Designing an antibody against a DUF3343 protein

An arginine on a loop, its positive charge near an aspartate and a pair of tyrosines, marks this site on a DUF3343 domain-containing protein from Tissierellia. The binder is an antibody Fv. All structures and binding effects here come from computation rather than experiment.

Target sequence: MEFDCIITFDTMSYVLKFEKVLKQNNIKVQLKPVPREFSSSCGTCGAIYSEDLEKALSICKSEKIRYDEIFQLNK

Starting antibody: VH: EVQLVQSGAEVKKPGESLKISCKGSGYNFVIGFIGWVRQMPGKGLEWMGIIDIILSDTRYSPSFQGQVTISADKSISTAYLQWSSLKASDTAMYYCARTNIRSGKSDFWGQGTLVTVSS VL: DIVMTQSPDSLAVSLGERATINCKSSQSLLDSDYQKNALAWYQQKPGQPPKLLIYWASTRASGVPDRFSGSGSGTDFTLTISSLQAEDVAVYYCQQLLSEPFTFGQGTKVEIK

Antibody residues are marked HC (heavy chain) or LC (light chain) and numbered sequentially along each chain; unmarked residues belong to the target. At the start, CDR-L1 meets that arginine, Arg66, along with Asp10 and Tyr14. CDR-H3 reaches Asp10, Tyr67 and Asp68, CDR-H1 touches a strand at Ile70, and CDR-H2 lies against a helix from Leu53 to Lys61. Each trial is built on and compared with the template, the best design so far.

1. What happens with HC leucine 55 to methionine, HC arginine 102 to serine and LC aspartate 31 to asparagine? Together they are predicted to impair binding severely. In the template, HC Leu55 rests on Ser58 and Lys61, HC Arg102 forms salt bridges with Asp10 and Asp68, and LC Asp31 pairs with Arg66. The variant has no reliable placement, and this trial cannot say which substitution is responsible.

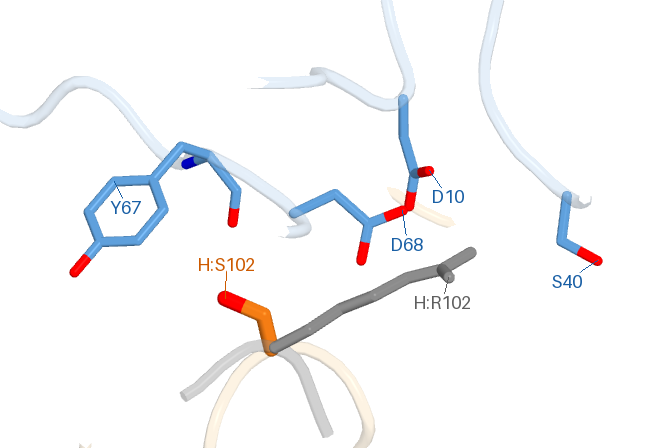
HC arginine 102 to serine, overlaid on the template's pose near Asp10 and Asp68, with the old side chain gray, the new one orange and target residues blue. These views use one predicted model apiece and draw its polar contacts as dashes; the discussion ignores those that don't recur across predictions.

2. How does HC arginine 102 to phenylalanine fare alongside LC tyrosine 34 to tryptophan? The pair is predicted to be very damaging. Phenylalanine cannot pair with the aspartates, and tryptophan enlarges a ring that lies against Asp10 and Arg66. Either could matter, but the modelled complex is too uncertain to show new contacts.

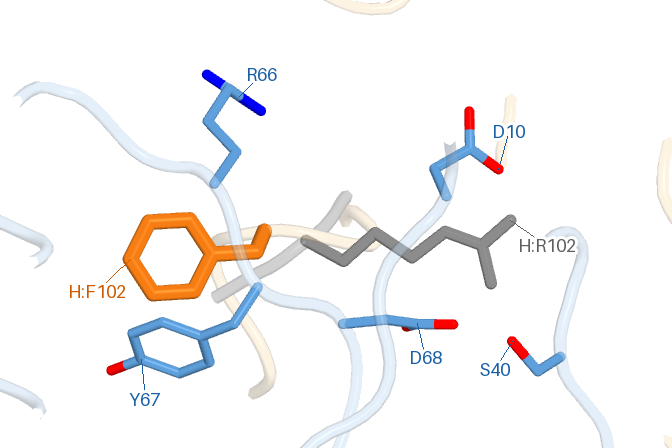
HC arginine 102 to phenylalanine, with Asp10, Arg66, Tyr67 and Asp68.

3. What about HC arginine 102 to tyrosine alone? It is predicted to impair binding. The ring leaves Asp10 and Asp68 for Arg66 and Tyr67, while HC Ile101 loses its contact with Tyr67. The tyrosine may be displacing its neighbour, and a new salt bridge from framework residue HC Lys74 to Glu54 does not compensate.

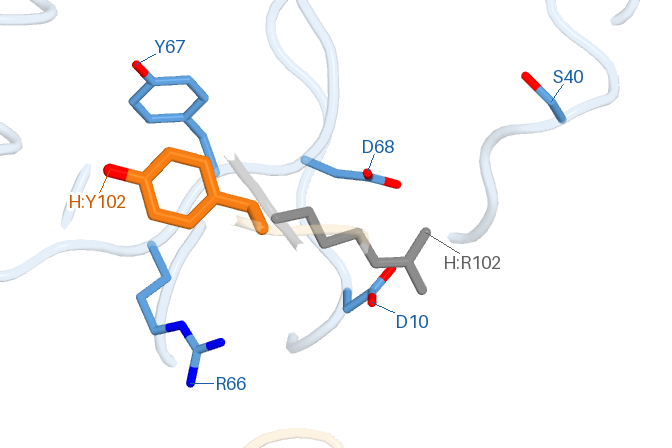
HC arginine 102 to tyrosine, with Asp10, Arg66, Tyr67 and Asp68.

4. What follows from HC isoleucine 54 to tyrosine, LC aspartate 31 to leucine and LC tyrosine 34 to phenylalanine? The set is predicted to impair binding greatly. No dependable pose emerges. A large ring replaces the isoleucine nestled against Leu53, Glu54 and Leu57, while CDR-L1 gives up a charge and a hydroxyl beside Arg66. These effects cannot be separated.

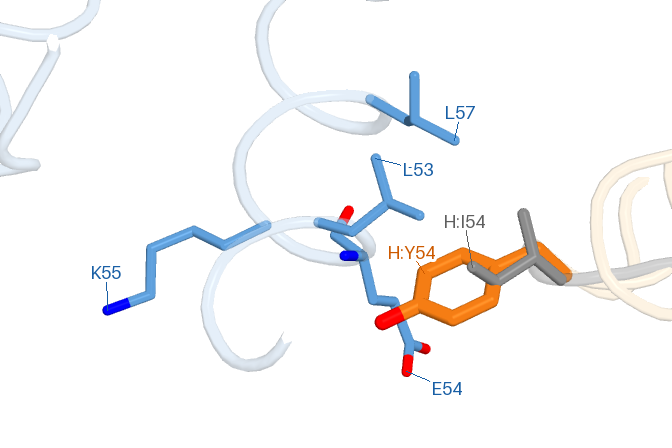
HC isoleucine 54 to tyrosine, overlaid on the template's pose near Leu53, Glu54 and Leu57.

5. How do HC aspartate 57 to tryptophan, LC aspartate 33 to isoleucine and LC tyrosine 34 to glutamate perform? They are predicted to be highly damaging. In the template, HC Asp57 pairs with Lys61, and LC Asp33 pairs with Arg66 and hydrogen-bonds to Tyr14. Hydrophobic replacements can do neither job, and the glutamate might repel Asp10, though the variant's position is too uncertain to tell.

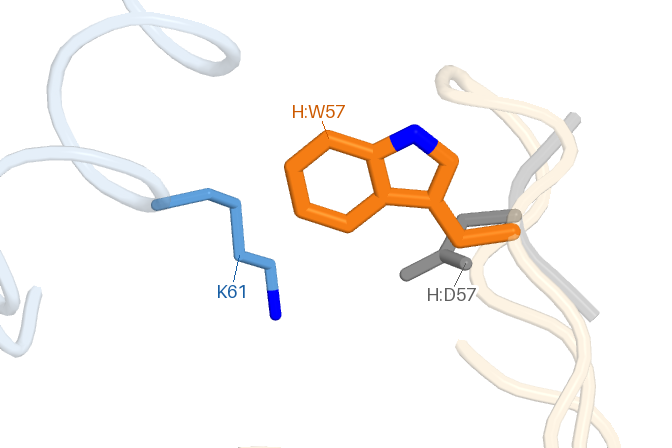
HC aspartate 57 to tryptophan, with Lys61.

6. What does HC arginine 102 to serine do by itself? It is predicted to improve binding, and becomes part of the template. Serine keeps contact with Asp68 but gives up the salt bridges to Asp10 and Asp68. The contacts do not explain the gain; perhaps a short side chain fits more easily than a long, flexible one that is costly to strip of water.

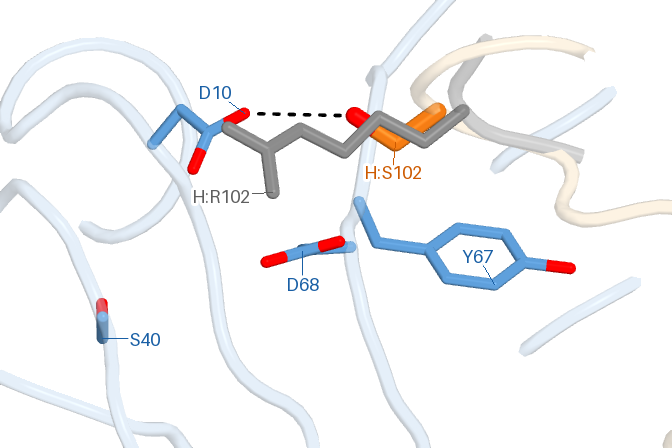
HC arginine 102 to serine, with Asp10, Tyr67 and Asp68.

7. What is the effect of LC tyrosine 34 to tryptophan alone? This is predicted to be damaging. Tryptophan lies against Asp10 and Arg66 just as tyrosine does, and HC Ser102 even gains a hydrogen bond to Asp68. The contacts offer no clear cause, although the larger ring may fit less comfortably.

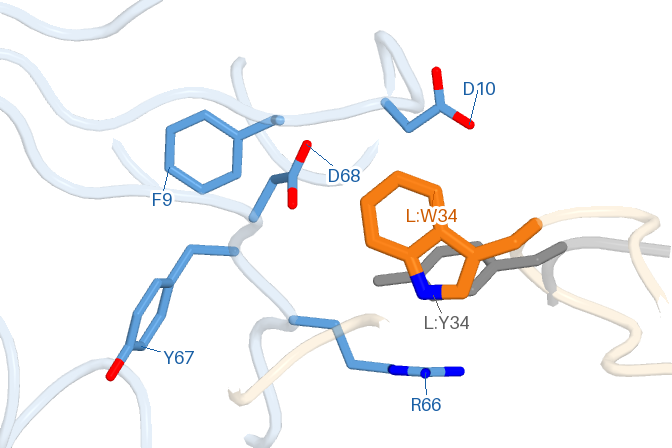
LC tyrosine 34 to tryptophan, with Asp10, Arg66 and Tyr67.

8. And LC aspartate 31 to asparagine alone? It is predicted to impair binding drastically. Asparagine has nearly the same shape but lacks the charge for a salt bridge with Arg66, and the antibody no longer finds a convincing pose. That charge therefore appears central, and its removal could be enough to explain trial 1.

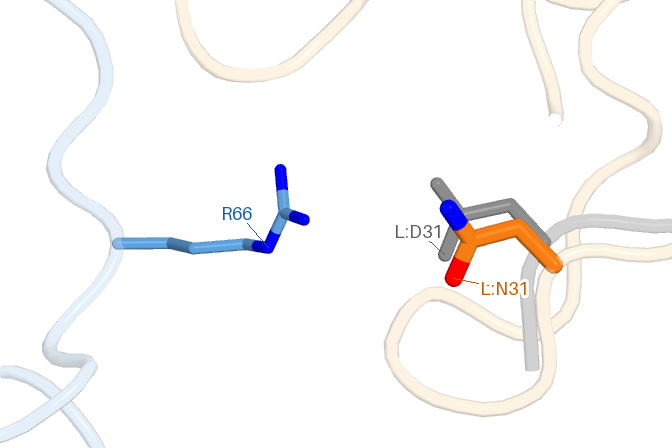
LC aspartate 31 to asparagine, with Arg66.

9. Where does HC serine 102 to histidine lead? The substitution is predicted to impair binding. Histidine leaves Asp68 to lie against Tyr67 and hydrogen-bond with it, and HC Ile101 loses its own contact there. The echo of trial 3 suggests that a ring at this position competes with the neighbouring isoleucine.

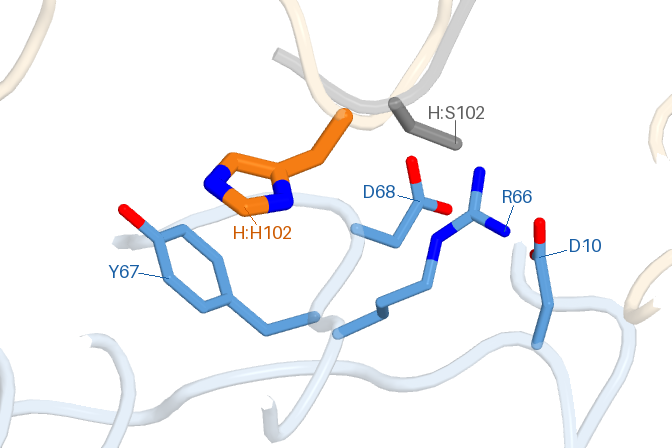
HC serine 102 to histidine, with Asp10, Tyr67 and Asp68.

10. What comes of HC isoleucine 31 to tyrosine, HC leucine 55 to histidine and LC aspartate 31 to isoleucine? The combination is predicted to be severely damaging. Polar rings replace aliphatic side chains that meet Ile70 and the helix at Leu57, Ser58 and Lys61, and no trustworthy pose results. Losing LC Asp31 could suffice, so little can be concluded about the rings.

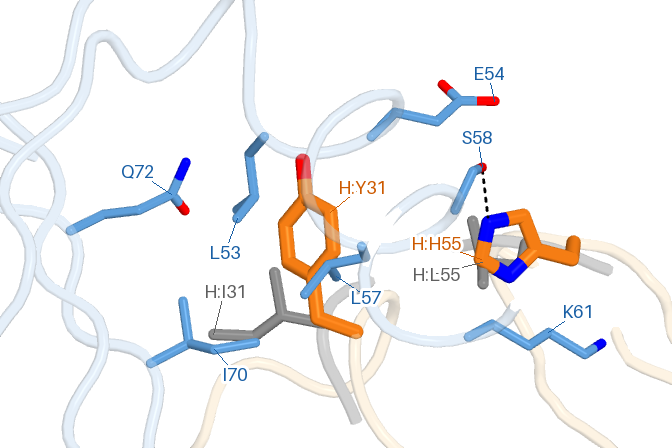
HC leucine 55 to histidine and HC isoleucine 31 to tyrosine, with Leu57, Ser58, Lys61 and Ile70.

11. How does the template respond to HC aspartate 57 to asparagine, HC isoleucine 101 to threonine and LC tyrosine 34 to phenylalanine? These are predicted to impair binding sharply. HC Thr101 stays on Tyr67 and adds a hydrogen bond to its backbone, and LC Phe34 extends its contacts to Thr11 and Tyr14. However, HC Asn57 lets go of Lys61, and HC Asn28 loses its hydrogen bond to Gln72. The missing salt bridge to Lys61 is a plausible cause, though it is not isolated.

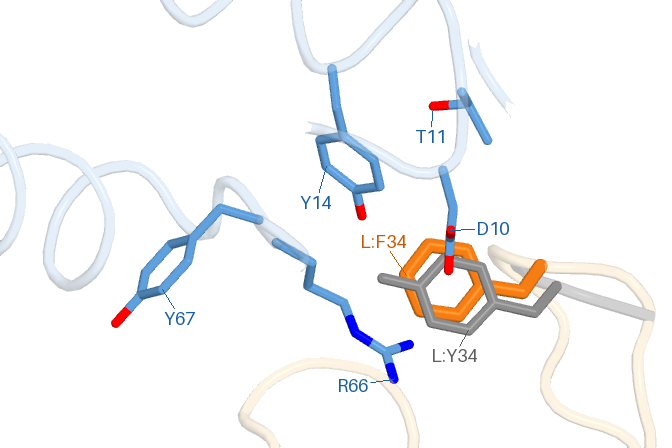
LC tyrosine 34 to phenylalanine, with Asp10, Thr11, Tyr14 and Arg66.

12. What results from HC phenylalanine 33 to leucine, HC lysine 105 to proline and LC phenylalanine 102 to leucine? They are predicted to be damaging. HC Phe33 only grazes Tyr67, and leucine loses that touch; the other positions have no lasting target contact before or after. Contacts appear elsewhere with Leu53, Glu54 and Gln72, so the cost may lie in the shape or support of the antibody's loops.

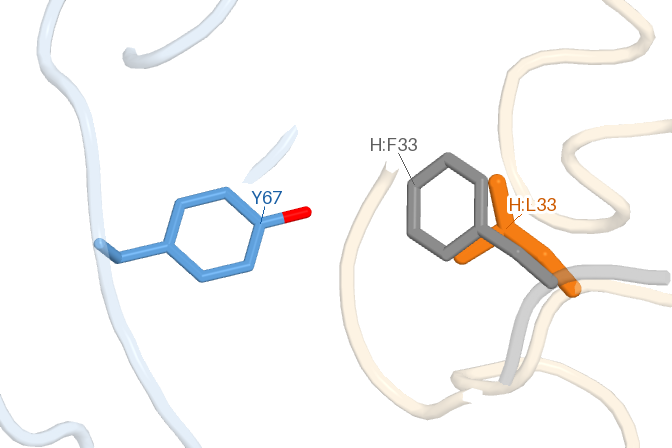
HC phenylalanine 33 to leucine, with Tyr67.

13. What about HC asparagine 28 to arginine, HC serine 102 to alanine and LC tyrosine 34 to leucine? This set is predicted to impair binding. HC Arg28 trades the hydrogen bond to Gln72 for simple contact and a salt bridge with Glu54. HC Ala102 still meets Asp68 but has no hydroxyl. LC Leu34 keeps Arg66 and leaves Asp10, which pairs with LC Lys36 instead. The new salt bridges apparently do not offset the other changes.

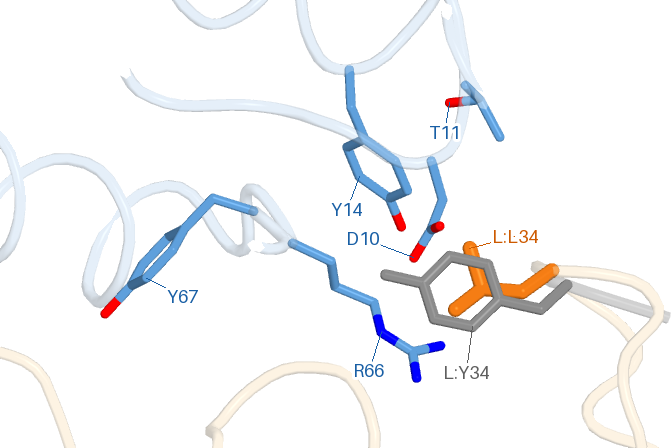
LC tyrosine 34 to leucine, with Asp10, Tyr14 and Arg66.

14. How do HC isoleucine 31 to alanine, HC isoleucine 101 to proline and LC aspartate 33 to asparagine fare? They are predicted to be strongly damaging. HC Ala31 and HC Pro101 stay on Ile70 and Tyr67, and new bonds form to Glu54 and the Tyr67 backbone. LC Asn33 keeps the hydrogen bond to Tyr14 but loses Arg66. Trial 8 makes that lost charge the likeliest cause, though the other substitutions may contribute.

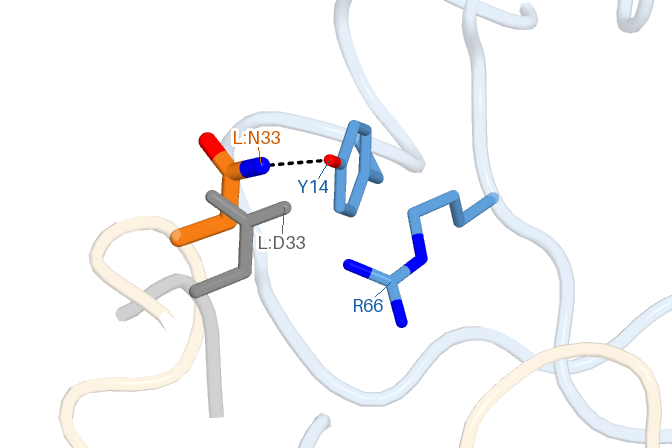
LC aspartate 33 to asparagine, with Tyr14 and Arg66.

15. What happens with HC asparagine 28 to threonine and LC tyrosine 34 to methionine? The pair is predicted to be advantageous, and both enter the template. Flexible LC Met34 keeps the contacts with Asp10 and Arg66. HC Thr28 now bonds to Gln72 backbone to backbone, HC Val30 does likewise with Ile70, and HC Phe29 meets Phe71. HC Ile31 and HC Ser102 release Ile70 and Asp68. Pairing CDR-H1 with the strand may explain the gain, but neither substitution can be credited alone.

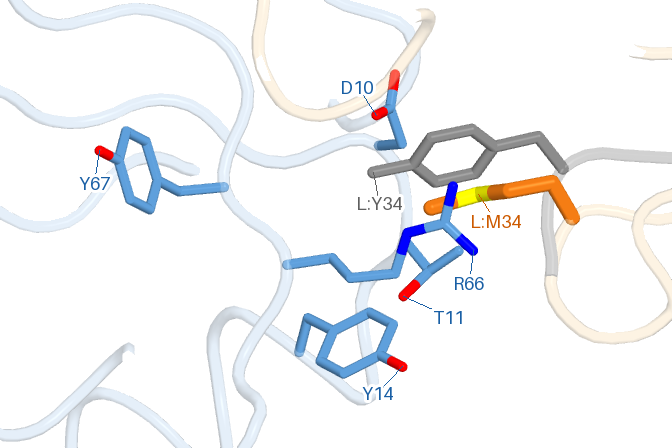
LC tyrosine 34 to methionine, with Asp10, Tyr14 and Arg66.

16. What follows from HC phenylalanine 29 to threonine, HC valine 30 to isoleucine and HC threonine 99 to valine? Together they are predicted to improve binding, and all are kept. HC Thr29 retains Phe71 but leaves Glu69, HC Ile30 preserves the backbone bond to Ile70 and contact with Ile70 and Gln72, and HC position 99 stays clear of the target. HC Asn100 loses a hydrogen bond to Glu69, and LC Asp33 lies less closely against Tyr14. The contacts leave the gain unexplained; threonine at HC 29 may suit strand pairing, as beta-branched residues often do.

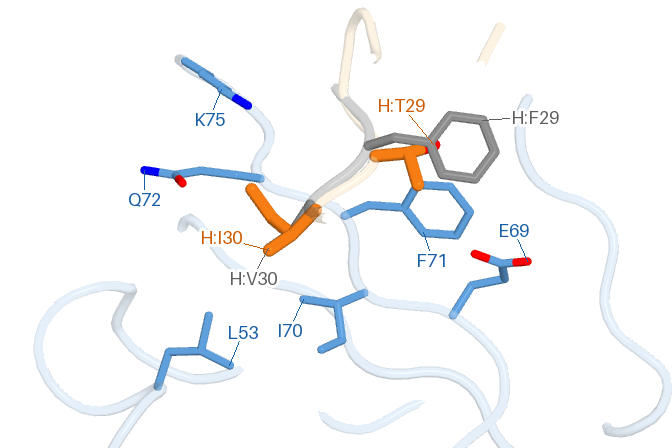
HC valine 30 to isoleucine and HC phenylalanine 29 to threonine, with Glu69, Ile70, Phe71 and Gln72.

The best design combines the substitutions from trials 6, 15 and 16. It has a confidently modelled interface and is predicted to bind far better than the starting antibody.

Final antibody: VH: EVQLVQSGAEVKKPGESLKISCKGSGYTTIIGFIGWVRQMPGKGLEWMGIIDIILSDTRYSPSFQGQVTISADKSISTAYLQWSSLKASDTAMYYCARVNISSGKSDFWGQGTLVTVSS VL: DIVMTQSPDSLAVSLGERATINCKSSQSLLDSDMQKNALAWYQQKPGQPPKLLIYWASTRASGVPDRFSGSGSGTDFTLTISSLQAEDVAVYYCQQLLSEPFTFGQGTKVEIK

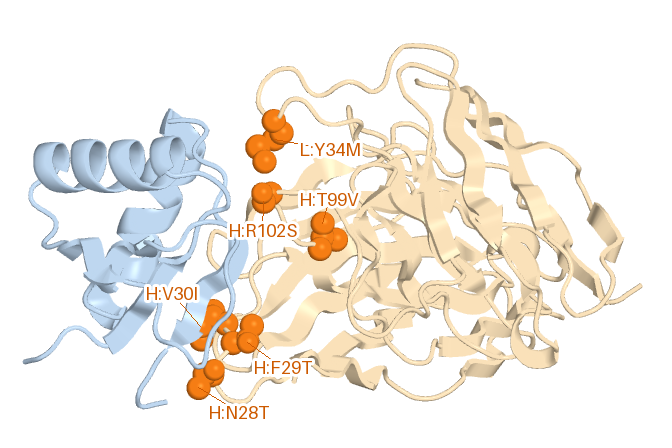
The whole final complex, with the target pale blue, the antibody pale orange and side chains that differ from the start as orange spheres.

The predictions favor negative charge around Arg66, most clearly at LC Asp31 and probably also at LC Asp33, which hydrogen-bonds to Tyr14. Beside them, methionine at LC 34 covers Arg66 in the best design. They also favor a small residue at HC 102, where serine ends up bonding to Asp10 and the Arg66 backbone, while HC Ile101 and HC Phe33 meet Tyr67.

Along the strand, the favored design pairs its backbone with Ile70 and Gln72 through beta-branched residues at HC 28 to 30. HC Asn100 bonds to Asp68 and HC Arg98 pairs with Glu69, although HC Asp107 leaves a like charge near Glu69. On the helix, it keeps aliphatic HC Ile54 and HC Leu55 over Leu57, with HC Asp57 paired to Lys61 and HC Lys74 to Glu54; none of these is tested alone.

The predictions argue against neutralizing the aspartates that face Arg66 or Lys61, placing rings at HC 102, or enlarging LC 34 to tryptophan. At this site, an extra salt bridge or contact is not by itself a sign of better predicted binding.